A review of nanobody variants against a DUF309 protein

The surface that this nanobody covered on its target, a DUF309 domain-containing protein from Verrucomicrobiota, was mostly helical. At its centre lay a helix presenting lysines toward one end, glutamates toward the other and exposed aromatic rings along its length. Every structure and binding outcome here came from computation, and none was measured.

Target sequence: MSKKDHKVAALMEGIEAGEHDPHLVGYLRCFNSQKFYEAHDVLEALWLKDRTGPDGDFFKGMIQFAGAFVHLQKSRNRPAKVLFLRCTTYLSKYPSKFYALDVAGIIKLAKYNASFLEEFEGEGEMLLKNIPELNLNENYTAHKLAD

Starting nanobody: QVQLVESGGGLVQPGGSLRLSCAASGFTLDDDNLFIIGWFRQAPGQGLEAVAAILLFINELYYADSVKGRFTISRDNSKNTLYLQMNSLRAEDTAVYYCAAILNDPSDPSALNRYWGQGTLVTVSS

Backbone model:
């Protein structure tokens, strides 16, 4: 059993996934705690077992989505923008609701972050302040107007 | 058919005030696909600078450091109009001010559409 297998198992401890894949629930738990590197690793473990399957590109897109936030945490705004745009090309192959996630909302979040990073050089930290939680069976793009 | 039309520019003395307006058509300011709407400026011989923006998707306001505390961005959705209230104006605020909007195209996962107005000149001079 590899060191990565032990790390992923530890990150998934106590998960009660029900009918959902435990790696997906683990990804969401890590993501919502802003543990983006851990979210990336958890879902990558699933993806490596099934990378050529019909859902391989979905998992790849979600892994890249978390990876973009890892770059933001490291103040690497250009690599973050690249990953936000790249993940949309993988995720767009799938239905707007998939694995009980609002995939269209995730694509919209990724496109927004990429457009922000294009328009406001050096302000990537602002994106880390207002990351919506990704919960099963919710829409992620409803938000209220600010003034 | 997206259009942005700026107005309200002019000549003003240092310390004075102006209010810029940007009338939008072809989309509404409460459109779920409107990501960013704001003001950019270009002084003579300079590059384009972001001044103030409404970051609609994350529900935040952006201001350049040079204008914080002096400029206020706002909107009136019923008039489909964006505003920039500029107070305590300085000579270095002299520029052409542009309204710009970035809209998501949900039919194309790689496409974003940026639209610009034609600009309105602000001159701050004694």
């Amino acid at each position: 059993m590899s060191k990565k297998d032990h790390k992923v198992a530890a990150l998934m401890e106590g998960i009660e996934a029900g009918e959902h894949d435990p790696h997906l629930v683990g990804y969401l738990r890590c993501f919502n705690s802003q543990k983006f590197y851990e979210a990336h690793d958890v879902l990558e473990a699933l993806w490596l077992k099934d990378r050529t399957g019909p859902d391989g590109d979905f998992f790849k897109g979600m892994i890249q989505f978390a990876g973009a936030f890892v770059h933001l945490q490291k103040s690497r705004n250009r690599p973050a923008k690249v990953l936000f745009l790249r993940c949309t090309t993988y995720l767009s192959k799938y239905p707007s609701k998939f694995y009980a996630l609002d995939v269209a909302g995730i694509i919209k979040l990724a496109k927004y972050n990429a457009s922000f990073l294009e328009e406001f050089e050096g302000e990537g930290e602002m994106l880390l302040k207002n990351i919506p939680e990704l919960n099963l069976n919710e829409n992620y793009t409803a938000h209220k107007l600010a003034d | 058919q997206v259009q942005l039309v700026e107005s309200g520019g002019g000549l003003v003395q240092p310390g004075g005030s102006l209010r810029l307006s940007c009338a939008a058509s072809g989309f509404t300011l409460d459109d779920d696909n409107l990501f960013i709407i704001g003001w950019f400026r270009q002084a003579p011989g300079q590059g384009l600078e972001a001044v103030a923006a409404i970051l609609l998707f994350i529900n935040e306001l952006y201001y350049a450091d040079s204008v914080k505390g002096r400029f206020t961005i706002s909107r009136d959705n019923s008039k489909n109009t964006l505003y920039l209230q500029m107070n305590s104006l300085r000579a270095e605020d002299t520029a052409v001010y542009y309204c710009a909007a970035i809209l998501n195209d949900p039919s194309d996962p790689s496409a974003l559409n940026r639209y610009w107005g034609q600009g309105t000149l602000v001159t701050v001079s004694s």

Residues are numbered sequentially along each chain, without an antibody numbering scheme. Each variant was built on the running best, initially the starting design, and compared with it.

The first variant, L112W, replaced a CDR3 leucine that rested against target K111 and S115. The substitution was expected to weaken the complex greatly. The variant could not be placed on the target with confidence, so no new contacts could be read. Tryptophan's broad double ring may have been too large for the space beside the helix.

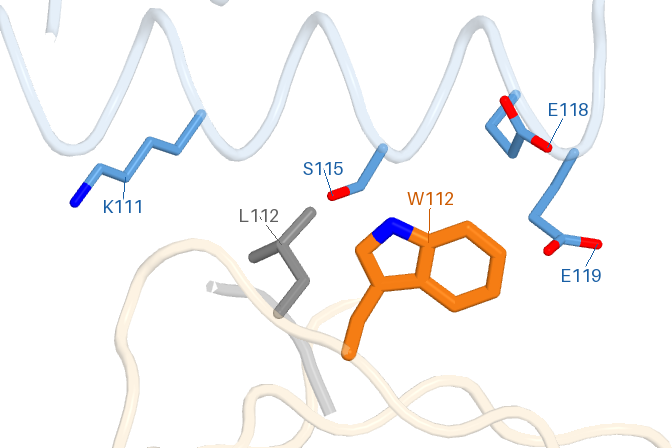
Binder substitution L112W, with the old side chain in gray, the new one in orange, and target K111, S115, E118 and E119 in blue. These views use one predicted model apiece and draw its polar contacts as dashes; the description keeps to bonds found in a majority of the models.

L55I altered a CDR2 leucine that lay against target F116 and F120. With this substitution, the binder's predicted hold loosened. Isoleucine still met both rings, but the pose shifted: binder F35 left target K108 and K111 and picked up S115, while binder I36 lost target Y112. Branching nearer the backbone probably changed how the loop sat on the aromatic patch.

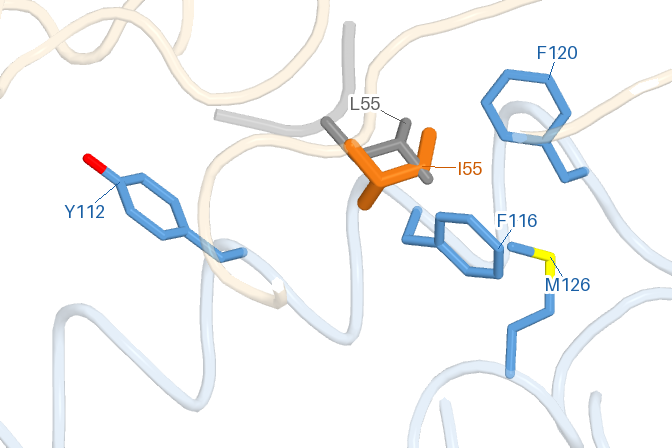
Binder substitution L55I beside target Y112, F116, F120 and M126.

In CDR3, P109Y replaced a proline that contacted target S92 and made a backbone hydrogen bond to T88. Per the model, binding moved neither up nor down, and the substitution was not kept. Tyrosine lay against target S92 and I107, its backbone now bonded to K111, and binder I58 gained a backbone hydrogen bond to target N130. The gains may simply have offset the loss of the T88 bond and of proline's rigidity.

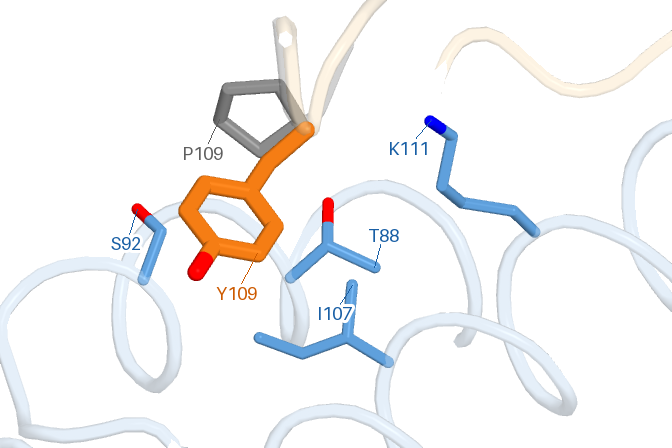
Binder substitution P109Y beside target T88, S92, I107 and K111.

F57Q put a polar amide in place of a CDR2 ring that touched target K108, L109, Y112 and T141. It was expected to leave the complex about as stable as before, and the running best stood. Of those partners glutamine kept only Y112, although neighbouring binder I58 gained contact with target M126 and a backbone hydrogen bond to N130. The ring appeared dispensable, perhaps because the loop could compensate.

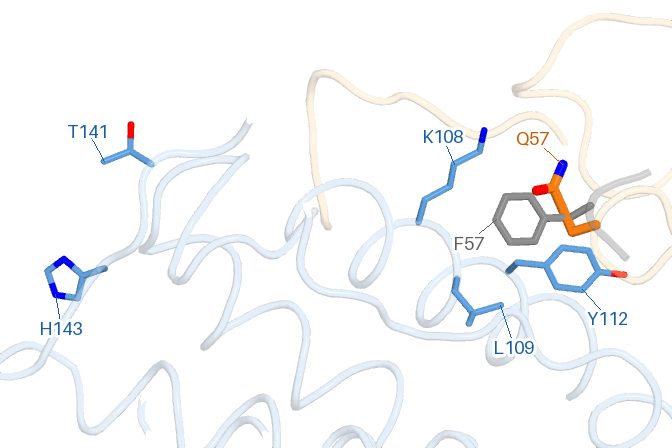
Binder substitution F57Q beside target K108, L109, Y112, T141 and H143.

Y62V shortened a CDR2 tyrosine that leaned on target F120 and E123. With valine there, the modelled hold loosened sharply, and no reliable bound arrangement emerged. A small branched side chain probably could not reach across F120 as the tyrosine had.

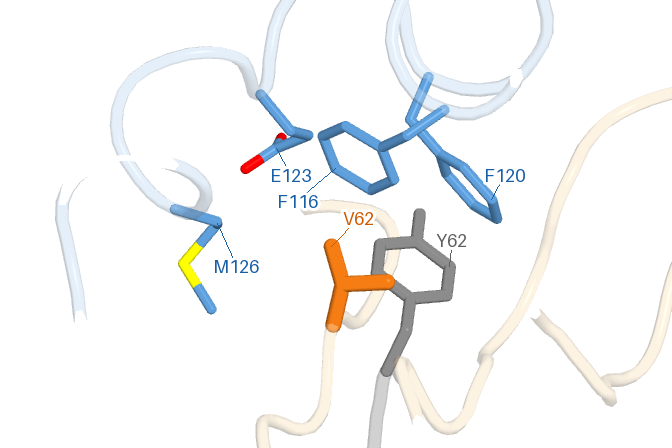
Binder substitution Y62V beside target F116, F120, E123 and M126.

F57M returned to the phenylalanine that sat against target K108, L109, Y112 and T141. Predicted binding moved upward, and this variant became the running best. Methionine retained target K108, L109 and Y112. Nearby, binder I58 gained target L127 and a backbone hydrogen bond to N130, while in CDR3 binder L112 lost target K111. The N130 bond had also appeared with glutamine, so it was unlikely to explain the gain alone. A flexible nonpolar chain plausibly fitted this patch better than either a rigid ring or an amide.

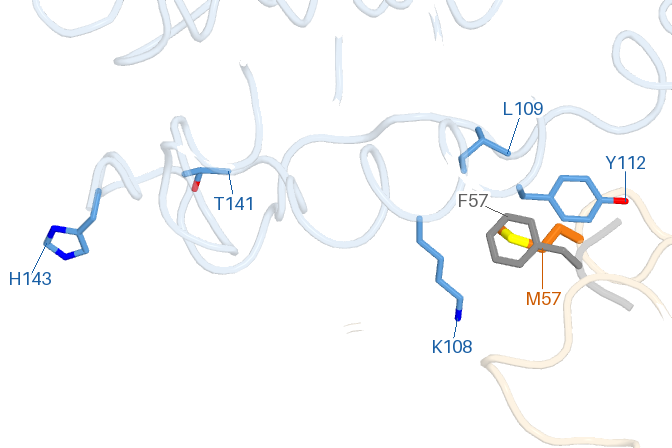
Binder substitution F57M beside target K108, L109, Y112, T141 and H143.

With M57 carried forward, R114G removed a CDR3 arginine that formed a salt bridge with target E119. The substitution was expected to weaken the complex. Glycine only grazed E119, and binder I58 lost its hold on target L127 and its backbone bond to N130. Losing the charge pair was the likeliest cause, though a more mobile backbone may have contributed.

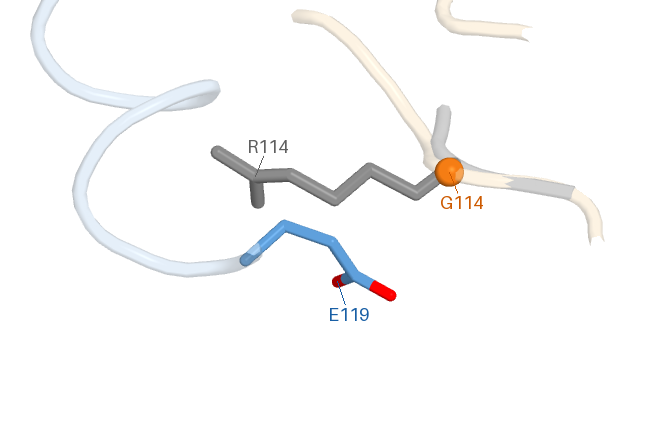
Binder substitution R114G near target E119, with the old binder laid onto the new pose.

L61N/N104D/S110W combined substitutions in CDR2 and CDR3. Binder L61 had brushed target M126, N104 had hydrogen-bonded to target K111, and S110 had made slight contact with the same lysine. The predicted hold was essentially unchanged, and the set was not kept. D104 formed a salt bridge with K111, N61 remained marginal, and W110 only skimmed target T88, T89, S92 and K111. Binder M57 lost target K108, and binder I58 lost target Y112. Gains and losses may have cancelled, but the individual effects could not be separated.

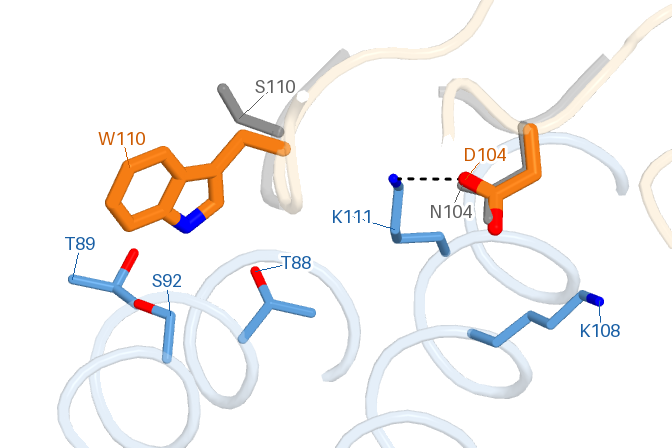
Binder substitutions S110W and N104D beside target T88, T89, S92, K108 and K111.

A53K placed a long, charged side chain where a CDR2 alanine lightly touched target F120. Per the model, binding fell far below that of the running best. Lysine formed a salt bridge with target E119 and lay along F120, but binder I36 and A50 both lost that ring, and binder L55 lost target M126. Alanine's small size probably let F120 settle among nonpolar residues, an arrangement worth more than the new charge pair.

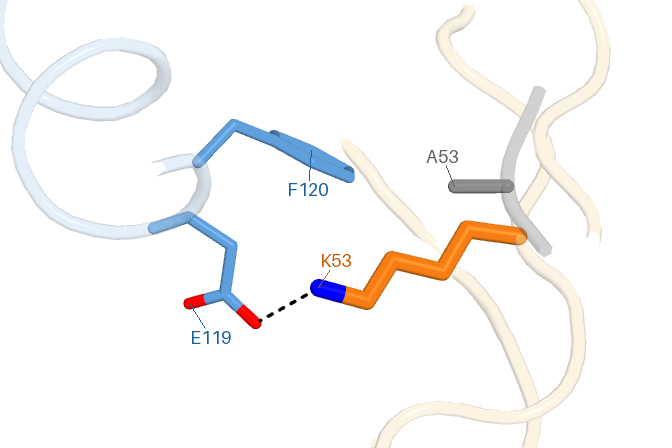
Binder substitution A53K beside target E119 and F120.

F35L/A53M/R114N changed a residue in each CDR. Binder F35 had covered target K108, K111 and Y112, A53 had sat at the edge of target F120, and R114 had paired with target E119. Together the substitutions were expected to weaken the complex severely. No trustworthy pose was obtained, and no single substitution could be blamed. Added bulk at position 53 and lost charge at 114 both echoed earlier setbacks, which left the effect of F35L unknown.

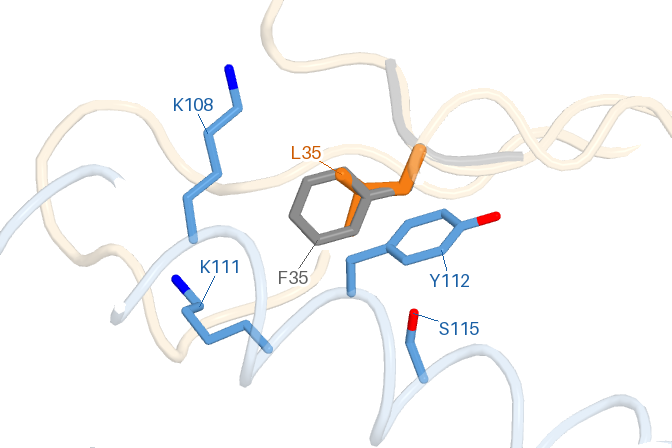
Binder substitution F35L beside target K108, K111, Y112 and S115, with the variant laid onto the earlier design's pose.

L56P replaced a CDR2 leucine that made only glancing contact with target Y112. With proline, the computed hold tightened, and the variant became the running best. Proline had no persistent contact with the target, and binder L55 lost target M126, so the contacts did not explain the gain. Its restricted backbone may have favored the loop's bound shape.

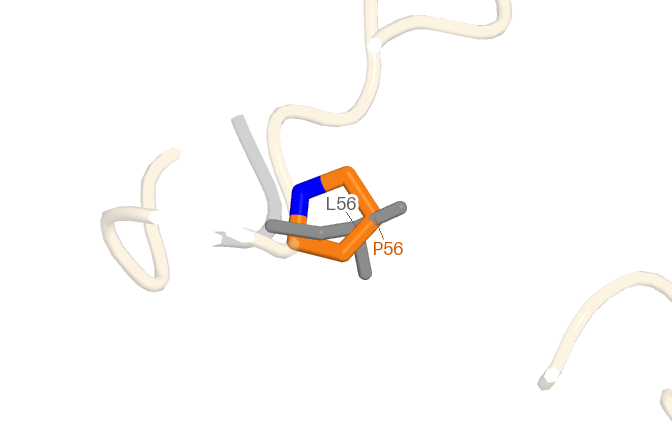
Binder substitution L56P, with no target residue close enough to be drawn.

On the L56P/F57M background, D108Y changed a CDR3 aspartate whose backbone hydrogen-bonded to target K111. Modelled binding stayed level, and aspartate was retained. Tyrosine made the same bond, which suggested that this position contributed mainly through its main chain.

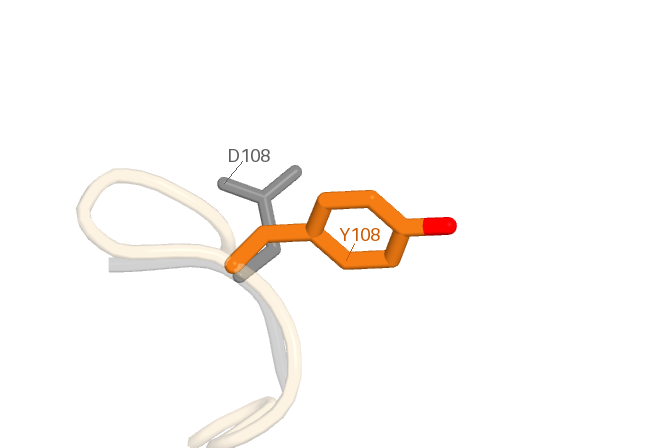
Binder substitution D108Y, with no target residue near enough to appear.

In N59G/I102V/L112Y, the outgoing binder residues were an asparagine that scarcely reached target N130, an isoleucine against E119 and a leucine against S115. The combination was expected to strengthen the complex, and it became the running best. G59 had no lasting contact, and V102 still met E119. The binder's new Y112 lay across target K111, A114 and S115 and hydrogen-bonded to E118. Binder S110 gained a hydrogen bond to target T88, while binder I58 lost target M126 and L127. A single ring with a polar tip may have fitted where tryptophan had not, but no variant isolated the tyrosine, so the credit belonged to the set.

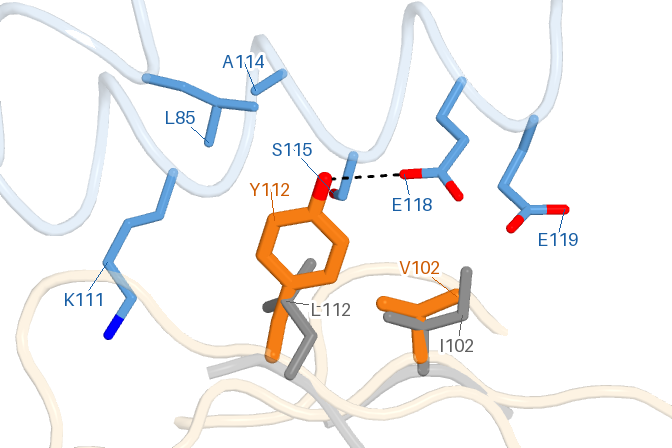
Binder substitutions L112Y and I102V beside target L85, K111, A114, S115, E118 and E119.

E60I exchanged a CDR2 glutamate, hydrogen-bonded to target N130, for a nonpolar residue. The binder's predicted hold stayed much the same, and the running best stood. Isoleucine rested on target M126 and N130. Binder D30 and D32 gained polar contacts with target K144 and binder M57 reached target Y140, but binder I58 lost its backbone bond to N130. The new contacts seemed to do no more than replace the lost hydrogen bonds.

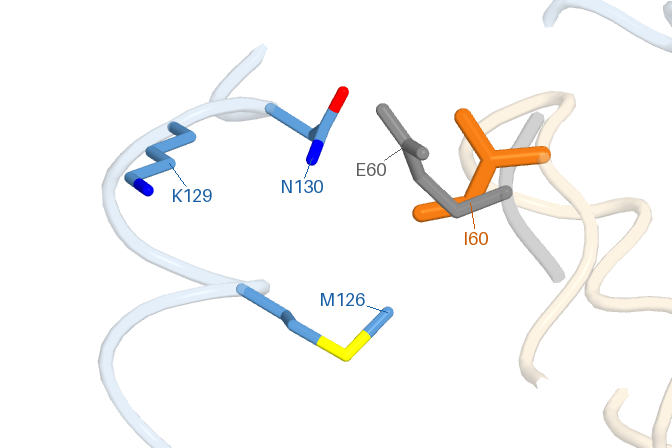
Binder substitution E60I beside target M126, K129 and N130.

I58G stripped the side chain from a CDR2 residue that touched target Y112 and bonded through its backbone to N130. Per the model, binding moved in neither direction, and the substitution was not adopted. Glycine kept no stable contact with the target, suggesting that the isoleucine's contacts had contributed little on balance.

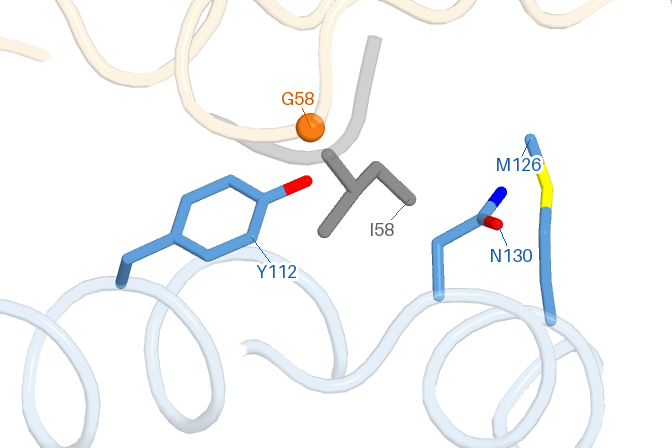
Binder substitution I58G beside target Y112, M126 and N130.

The best design overall carried L56P/F57M/N59G/I102V/L112Y. Its predicted binding was far better than that of the starting design, and its interface was modelled with confidence.

Final nanobody: QVQLVESGGGLVQPGGSLRLSCAASGFTLDDDNLFIIGWFRQAPGQGLEAVAAILPMIGELYYADSVKGRFTISRDNSKNTLYLQMNSLRAEDTAVYYCAAVLNDPSDPSAYNRYWGQGTLVTVSS

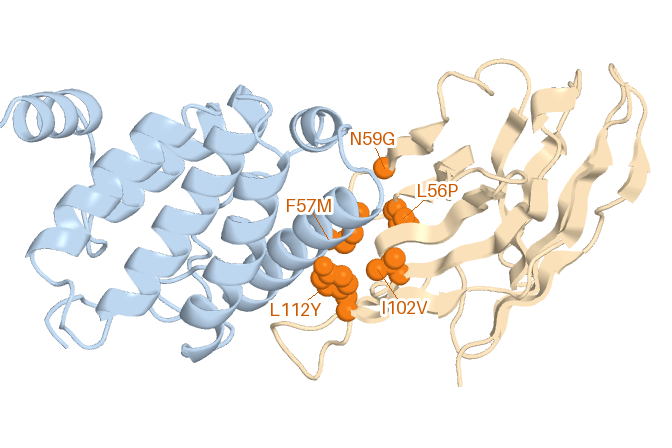
The whole final complex, with the target in pale blue, the binder in pale orange and the side chains that differ from the start as orange spheres.

Taken together, the predictions favored a binder that surrounded target F120 with nonpolar and aromatic side chains. Binder I36, F40, A50, A53, L55 and Y62 did this, and the variants pointed to a small residue at 53, leucine at 55 and tyrosine at 62. Binder F35 and M57 covered the patch around target K108 and Y112, with methionine preferred to phenylalanine or glutamine at 57, and proline preferred to leucine at 56.

Along the charged part of the helix, the favored design offered target K111 hydrogen bonds from binder N104 and the CDR3 backbone, and met target E118 and E119 with the positive charge of binder R114. Tyrosine at binder position 112 was favored in company with G59 and V102. Binder positions 58, 60, 108 and 109 tolerated the substitutions tried, without predicted benefit. The predictions argued against a long side chain at binder position 53, isoleucine at 55, valine at 62, tryptophan at 112 and loss of the arginine at 114.